User: The target is the cell division protein SepF from Actinomycetes.

Target sequence: MIKTLRPRSYDEAIDIGHYFCEGFAVVLDLTGLAPDDALSFVDFASGLVIGREGAMERVTPGVFVLHPHPGRAPTGTARPAITSA

Starting minibinder: MSEFKKNVAKELGPEFEKMVKIVLKLAEEVNASKEDVEKLHRLAREQRKAVEDVENDDEAAESKILNAFGEAARVYHKLMKLR

Computed backbone of the complex, before any changes:
Amino acid sequence: MIKTLRPRSYDEAIDIGHYFCEGFAVVLDLTGLAPDDALSFVDFASGLVIGREGAMERVTPGVFVLHPHPGRAPTGTARPAITSA
Amino acid sequence: MSEFKKNVAKELGPEFEKMVKIVLKLAEEVNASKEDVEKLHRLAREQRKAVEDVENDDEAAESKILNAFGEAARVYHKLMKLR
């Protein structure tokens, strides 16, 4: 299941935590935020992903997908590690 | 603070403990500085306190909980550069 969130302030970051910990893949759209605010979300999201041994990918500048449990990555994608913002 | 936010904040406590264990393991693998290791332990203590404070309707506790993830993630990324 996938949840798309377009937060407008950092206090909405708790919603990311909710859906990610419920097992959703989260599409995080930060394109509406100032760069410093977006970095705070990326840092928080990175922490969630680390704790669940998931994966975080940048789809396009300011848009990320958090994968809560990558399982065993398909052959050819051996790098589920955190990507840069 | 709404009951929804309280419940999510409480769930984030155990999640942060899992994260800190992973980052501490990495810190050992790369012989991280004592400062970074101490910071991780401090973040874990502060997170536990903040989770308790959420139950007591402390409005500042939520942002402390969220910020701890970011602080620990920055330590993680710093240490990953040393692998």

Every structure and outcome here is a computed prediction, and none rests on a binding measurement.

The first candidate is Y76V, in binder helix 3, where the tyrosine rests against target I50. How does it fare?

Expert: It ranks far worse than the starting design, which remains the reference for comparison. The binder can no longer be placed reliably on the target, so there are no new contacts to read. Valine may be too short to cover I50 as the ring does.

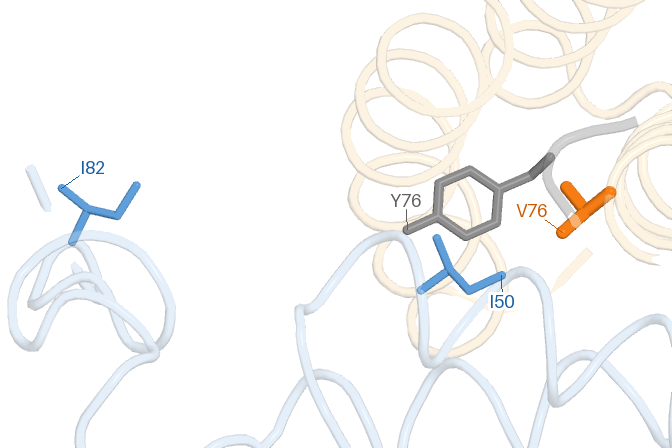
Y76V beside target I50 and I82, with the old side chain gray, the new one orange and target residues blue. Here and below, any dashes link polar atoms that lie close in one sampled model; a bond that most other predictions lack is treated as absent in the text.

User: In the same helix, E62 touches target I14, and F69 lies against target F44, G47 and L48. What about E62L + F69Y?

Expert: The ranking hardly moves. Both new residues keep those partners, while binder K5 trades target I14 for a salt bridge with D11. Tyrosine probably preserves the aromatic packing, though this pair does not separate the two effects.

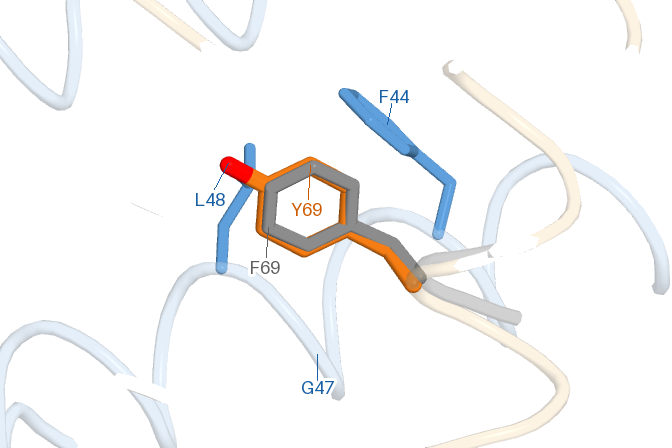
F69Y with target F44, G47 and L48.

User: And E62Q alone, removing the charge beside target I14?

Expert: It ranks level with the reference. Q62 still touches I14, and binder K5 pairs with target D11. The contact at position 62 seems not to need a charge.

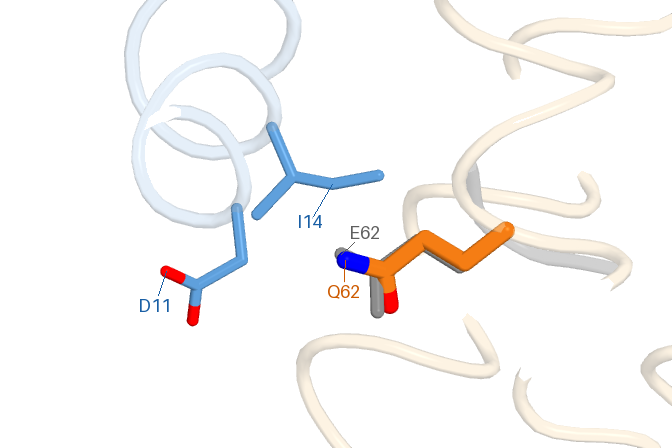
E62Q with target D11 and I14.

User: V8, in binder helix 1, sits against target I14 and H18. What does V8Y do?

Expert: It makes no real difference to the rank. Y8 keeps both partners and reaches target D15, but binder F4 loses H18 and binder K5 loses I14. Gains and losses may cancel.

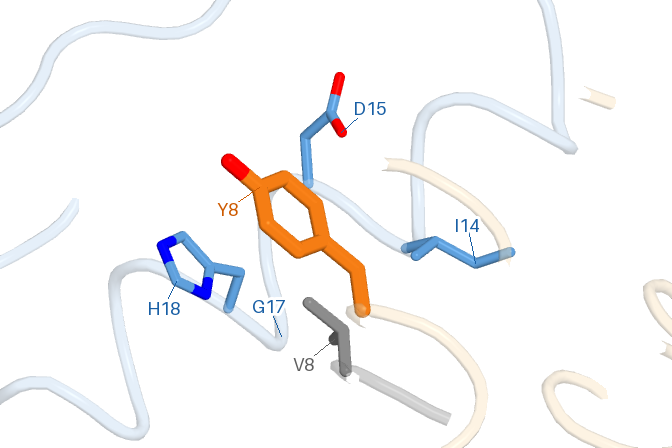
V8Y with target I14, D15, G17 and H18.

User: What if F69Q replaces the ring that covers target F44, G47 and L48?

Expert: That candidate ranks worse. Q69 reaches F44 and G47 but loses L48. Glycine leaves a flat patch on a helix, and an aromatic ring probably covers this one better than a flexible, polar amide.

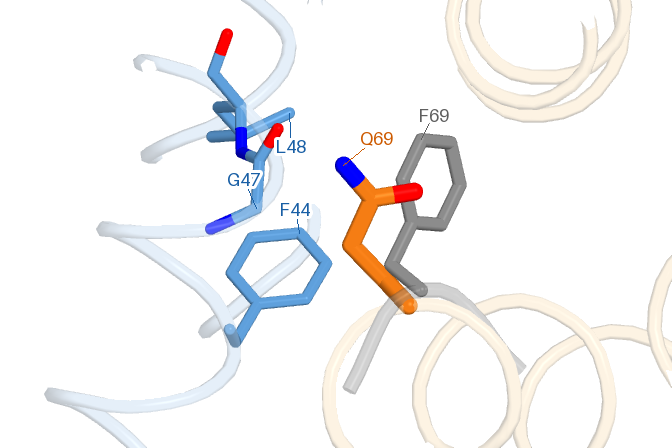
F69Q with target F44, G47 and L48.

User: Binder L12 only grazes target I14, G17, C21 and L48, and binder H77 brushes target S46 and I82. How does L12K + H77N compare?

Expert: It ranks far worse, and no dependable arrangement of the complex emerges. Burying a lysine near hydrophobic target residues is a plausible cause, but either edit could be responsible.

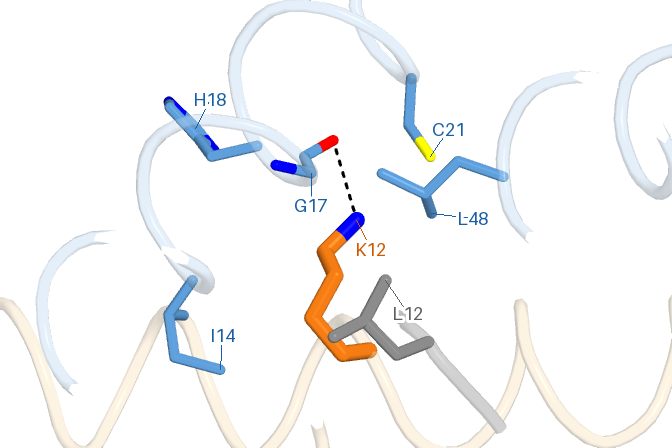
L12K with target I14, G17, C21 and L48.

User: Suppose that lightly touching leucine is changed alone, as L12Y?

Expert: The result ranks worse. Y12 hydrogen-bonds to the target backbone at I14 and G17 and meets F44 and L48, while binder K5 and L66 both lose target I14. The larger ring may crowd its neighbours off the surface.

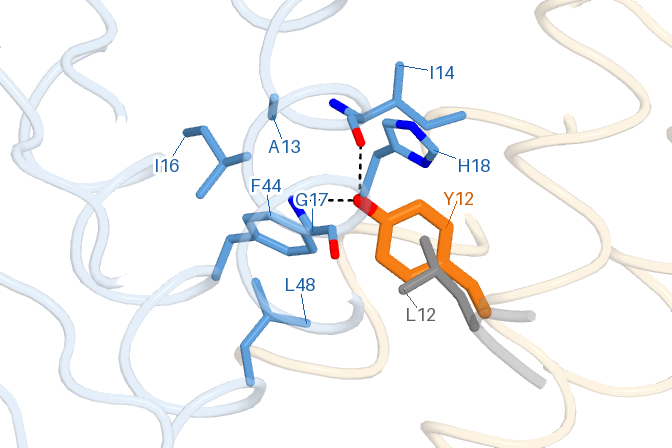
L12Y with target I14, G17, F44 and L48.

User: Binder E11 sits near another negative charge, target E22. What comes of E11Q?

Expert: The rank is essentially unchanged. Q11 only skims E22, so the repulsion it removes is probably minor.

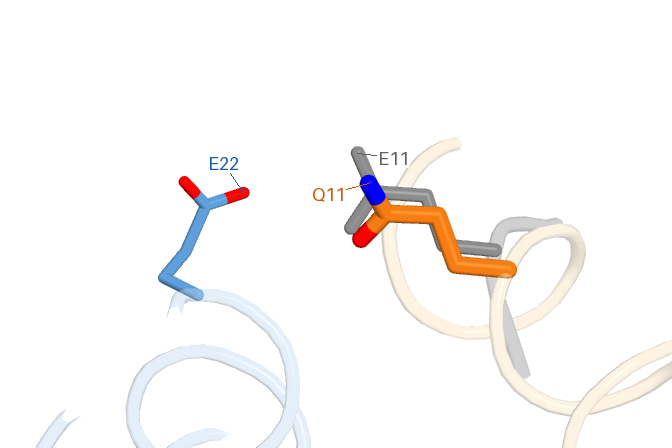
E11Q with target E22.

User: F4, in helix 1, leans on target H18. How does F4Y do?

Expert: It ranks better and becomes the reference. Y4 keeps H18 and adds a hydrogen bond to target D15, and binder K5 forms a salt bridge with target D11. That bridge also appears in candidates that do not improve, so the new hydroxyl is the likelier explanation.

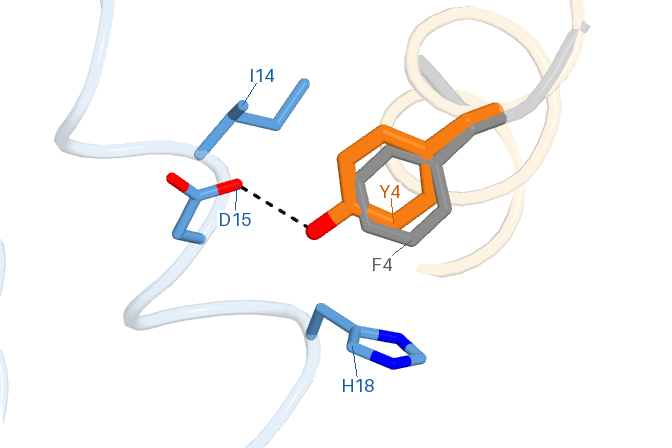
F4Y with target I14, D15 and H18.

User: With Y4 in place, what does V8Y do at the valine touching target I14 and H18?

Expert: This time it ranks worse. Y8 keeps both partners and hydrogen-bonds to H18, but binder Y4 loses target D15 and H18. The rings seem to compete for space, and displacing residue 4 may cost more now that it makes a hydrogen bond.

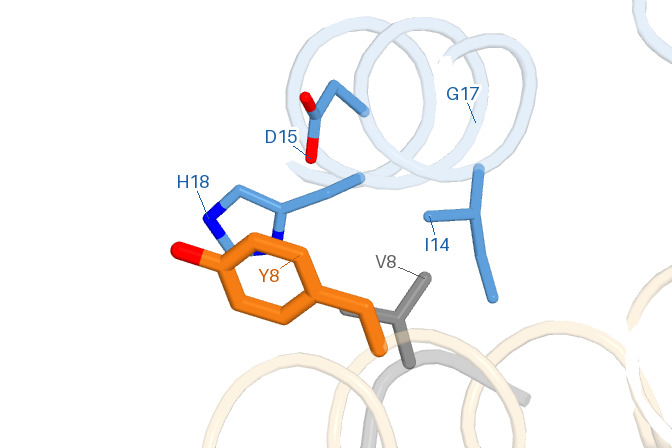
V8Y with target I14, D15 and H18.

User: What about Y4R, replacing the tyrosine that bonds to target D15 and rests on H18?

Expert: It ranks far worse. R4 forms a salt bridge with D15 but gives up H18, and binder K5 loses target I14. A charge pair apparently cannot substitute for the ring packing that phenylalanine and tyrosine both supply.

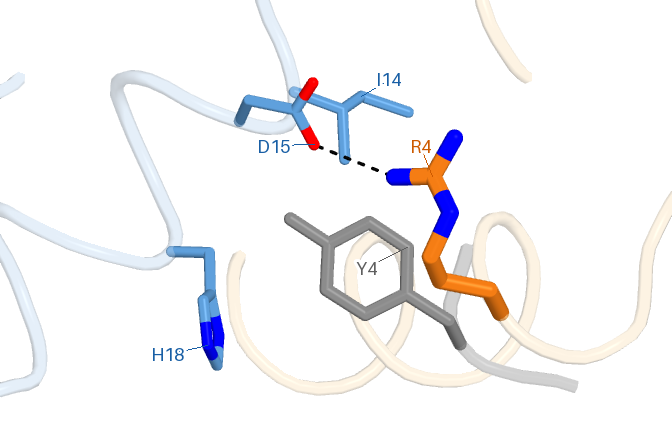
Y4R with target I14, D15 and H18.

User: And V8L, a longer aliphatic side chain against target I14 and H18?

Expert: It ranks worse than the reference. L8 holds the same partners, but binder Y4 again loses target D15 and H18. Valine probably suits this spot because it leaves room for Y4.

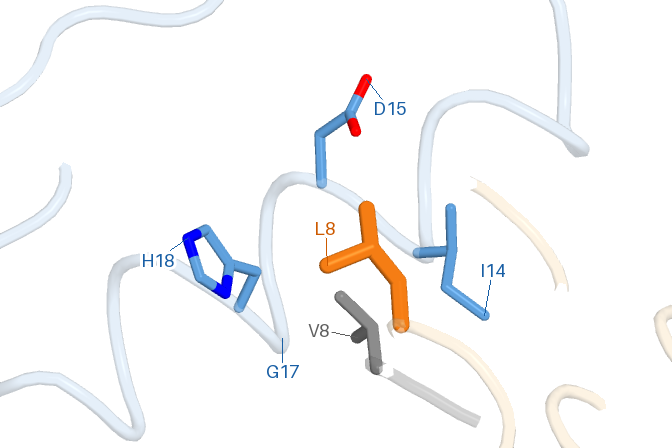
V8L with target I14, D15 and H18.

User: G70, in helix 3, makes only faint contact with target D43 and F44. What happens with G70N?

Expert: It comes out about even. N70 hydrogen-bonds to target Y10 and the backbone of S40 and F44. However, binder N67 loses its bond to Y10 and binder A73 leaves target S46, so the edit may just exchange one set of contacts for another.

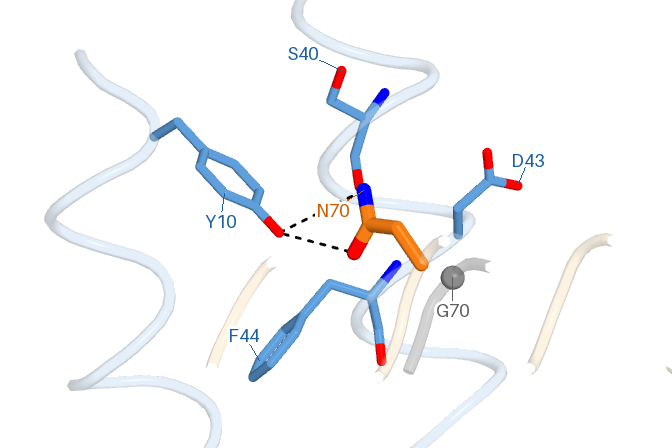
G70N with target Y10, S40, D43 and F44.

User: Binder R74 forms a salt bridge with target D43. How does R74K rank?

Expert: Much the same as the reference. K74 scarcely reaches D43, which suggests the bridge adds little to predicted binding.

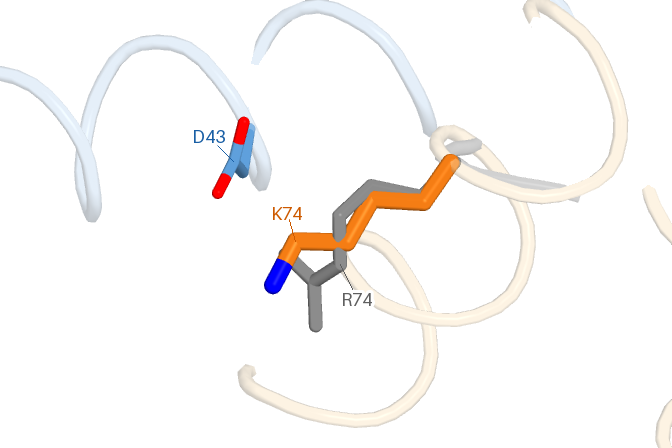
R74K with target D43.

User: Binder M19 lies on target G47, I50 and G51, while binder S63 has no consistent partner. What does M19V + S63H give?

Expert: A better rank, and both edits join F4Y in the reference. V19 keeps only G51, while H63 rests against target Y10 and hydrogen-bonds to D11, which loses its bridge to binder K5. Histidine offers both a ring and a polar group, which could explain the gain, but neither edit appears alone.

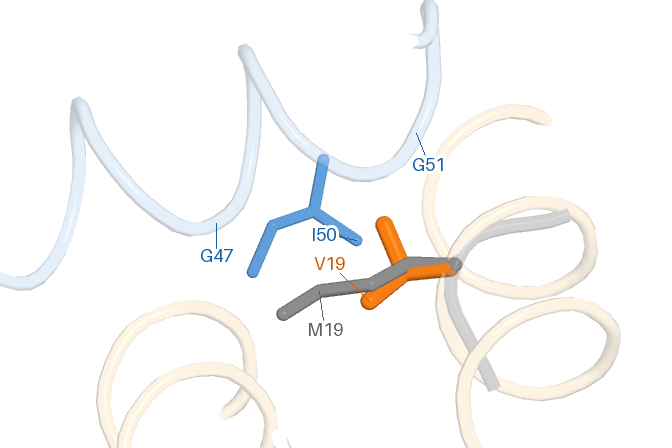
M19V with target G47, I50 and G51.

User: In this reference, binder H77 touches target I82. What about H77R?

Expert: The ranking holds steady. R77 makes a salt bridge with target D43, again suggesting that charge pairing there counts for little.

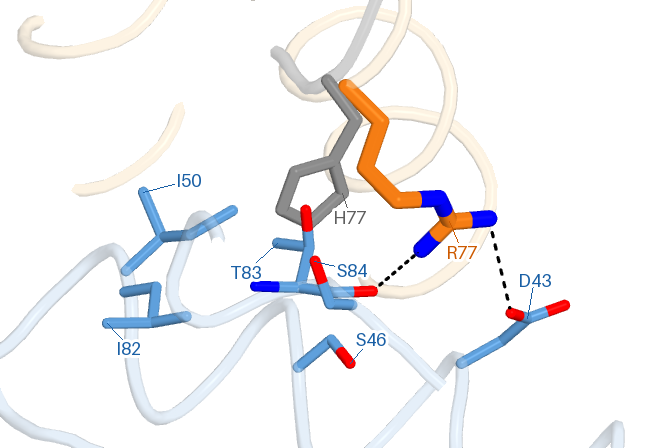
H77R with target D43, S46, I50 and I82.

User: How does V19A fare, trimming the side chain that meets target G51?

Expert: It ranks neither better nor worse, so V19 stays. A19 contacts target I50 instead, and the position seems tolerant of small nonpolar residues.

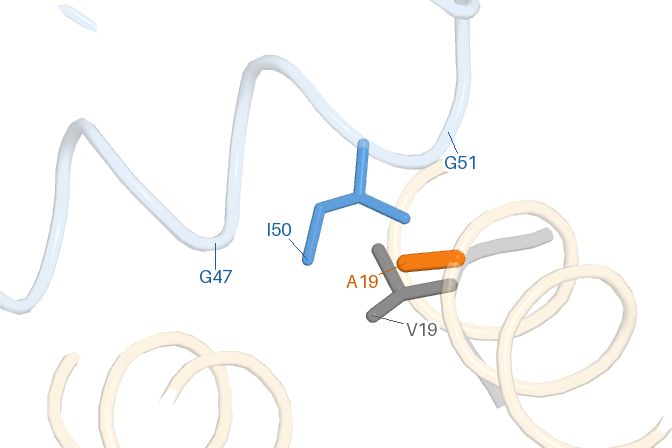
V19A with target G47, I50 and G51.

User: L66, in helix 3, nestles among target Y10, A13, I14 and F44. What is the effect of L66F?

Expert: This candidate ranks better and takes over as the reference. F66 has the same partners, while binder E62 leaves target I14 and approaches the like charge of D11. Those contacts do not explain the gain, though the larger ring may fill the hydrophobic pocket more completely.

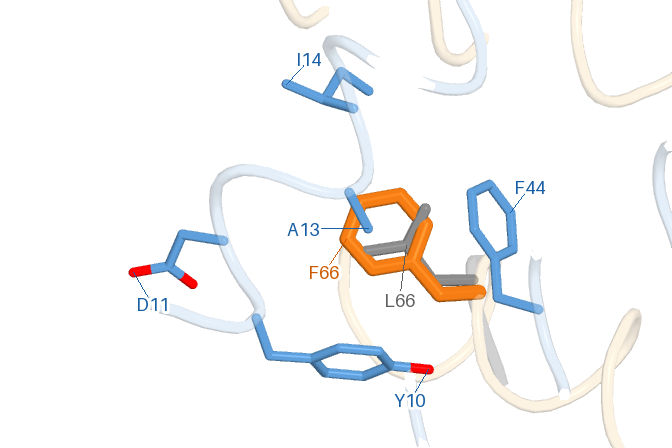
L66F with target Y10, A13, I14 and F44.

User: Which design is best overall?

Expert: The one carrying F4Y + M19V + S63H + L66F. It ranks far better than the start, and its interface is predicted with confidence.

Its sequence: MSEYKKNVAKELGPEFEKVVKIVLKLAEEVNASKEDVEKLHRLAREQRKAVEDVENDDEAAEHKIFNAFGEAARVYHKLMKLR

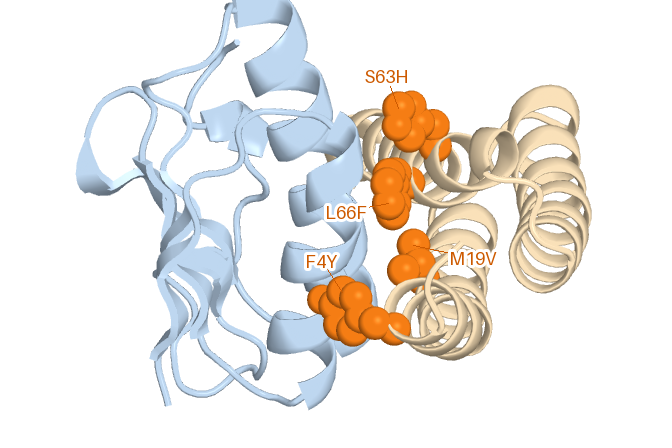
The whole final complex, with the target pale blue, the binder pale orange and side chains that differ from the start as orange spheres.

User: What does SepF want from a binder?

Expert: The predictions favor aromatic side chains along binder helix 3: F66 among target Y10, A13, I14 and F44, a ring at 69 over target F44, G47 and L48, and Y76 on target I50. In helix 1 they favor Y4, which spans target D15 and H18, with a small V8 beside it. H63, facing target Y10 and D11, is favored in combination with a small nonpolar residue at 19.

They disfavor losing the rings at binder positions 4, 69 and 76, enlarging residue 8 next to Y4, placing tyrosine at 12, and the pair L12K + H77N. Removing the charge at binder 11 or 62, or making or breaking a salt bridge to target D43, changes little.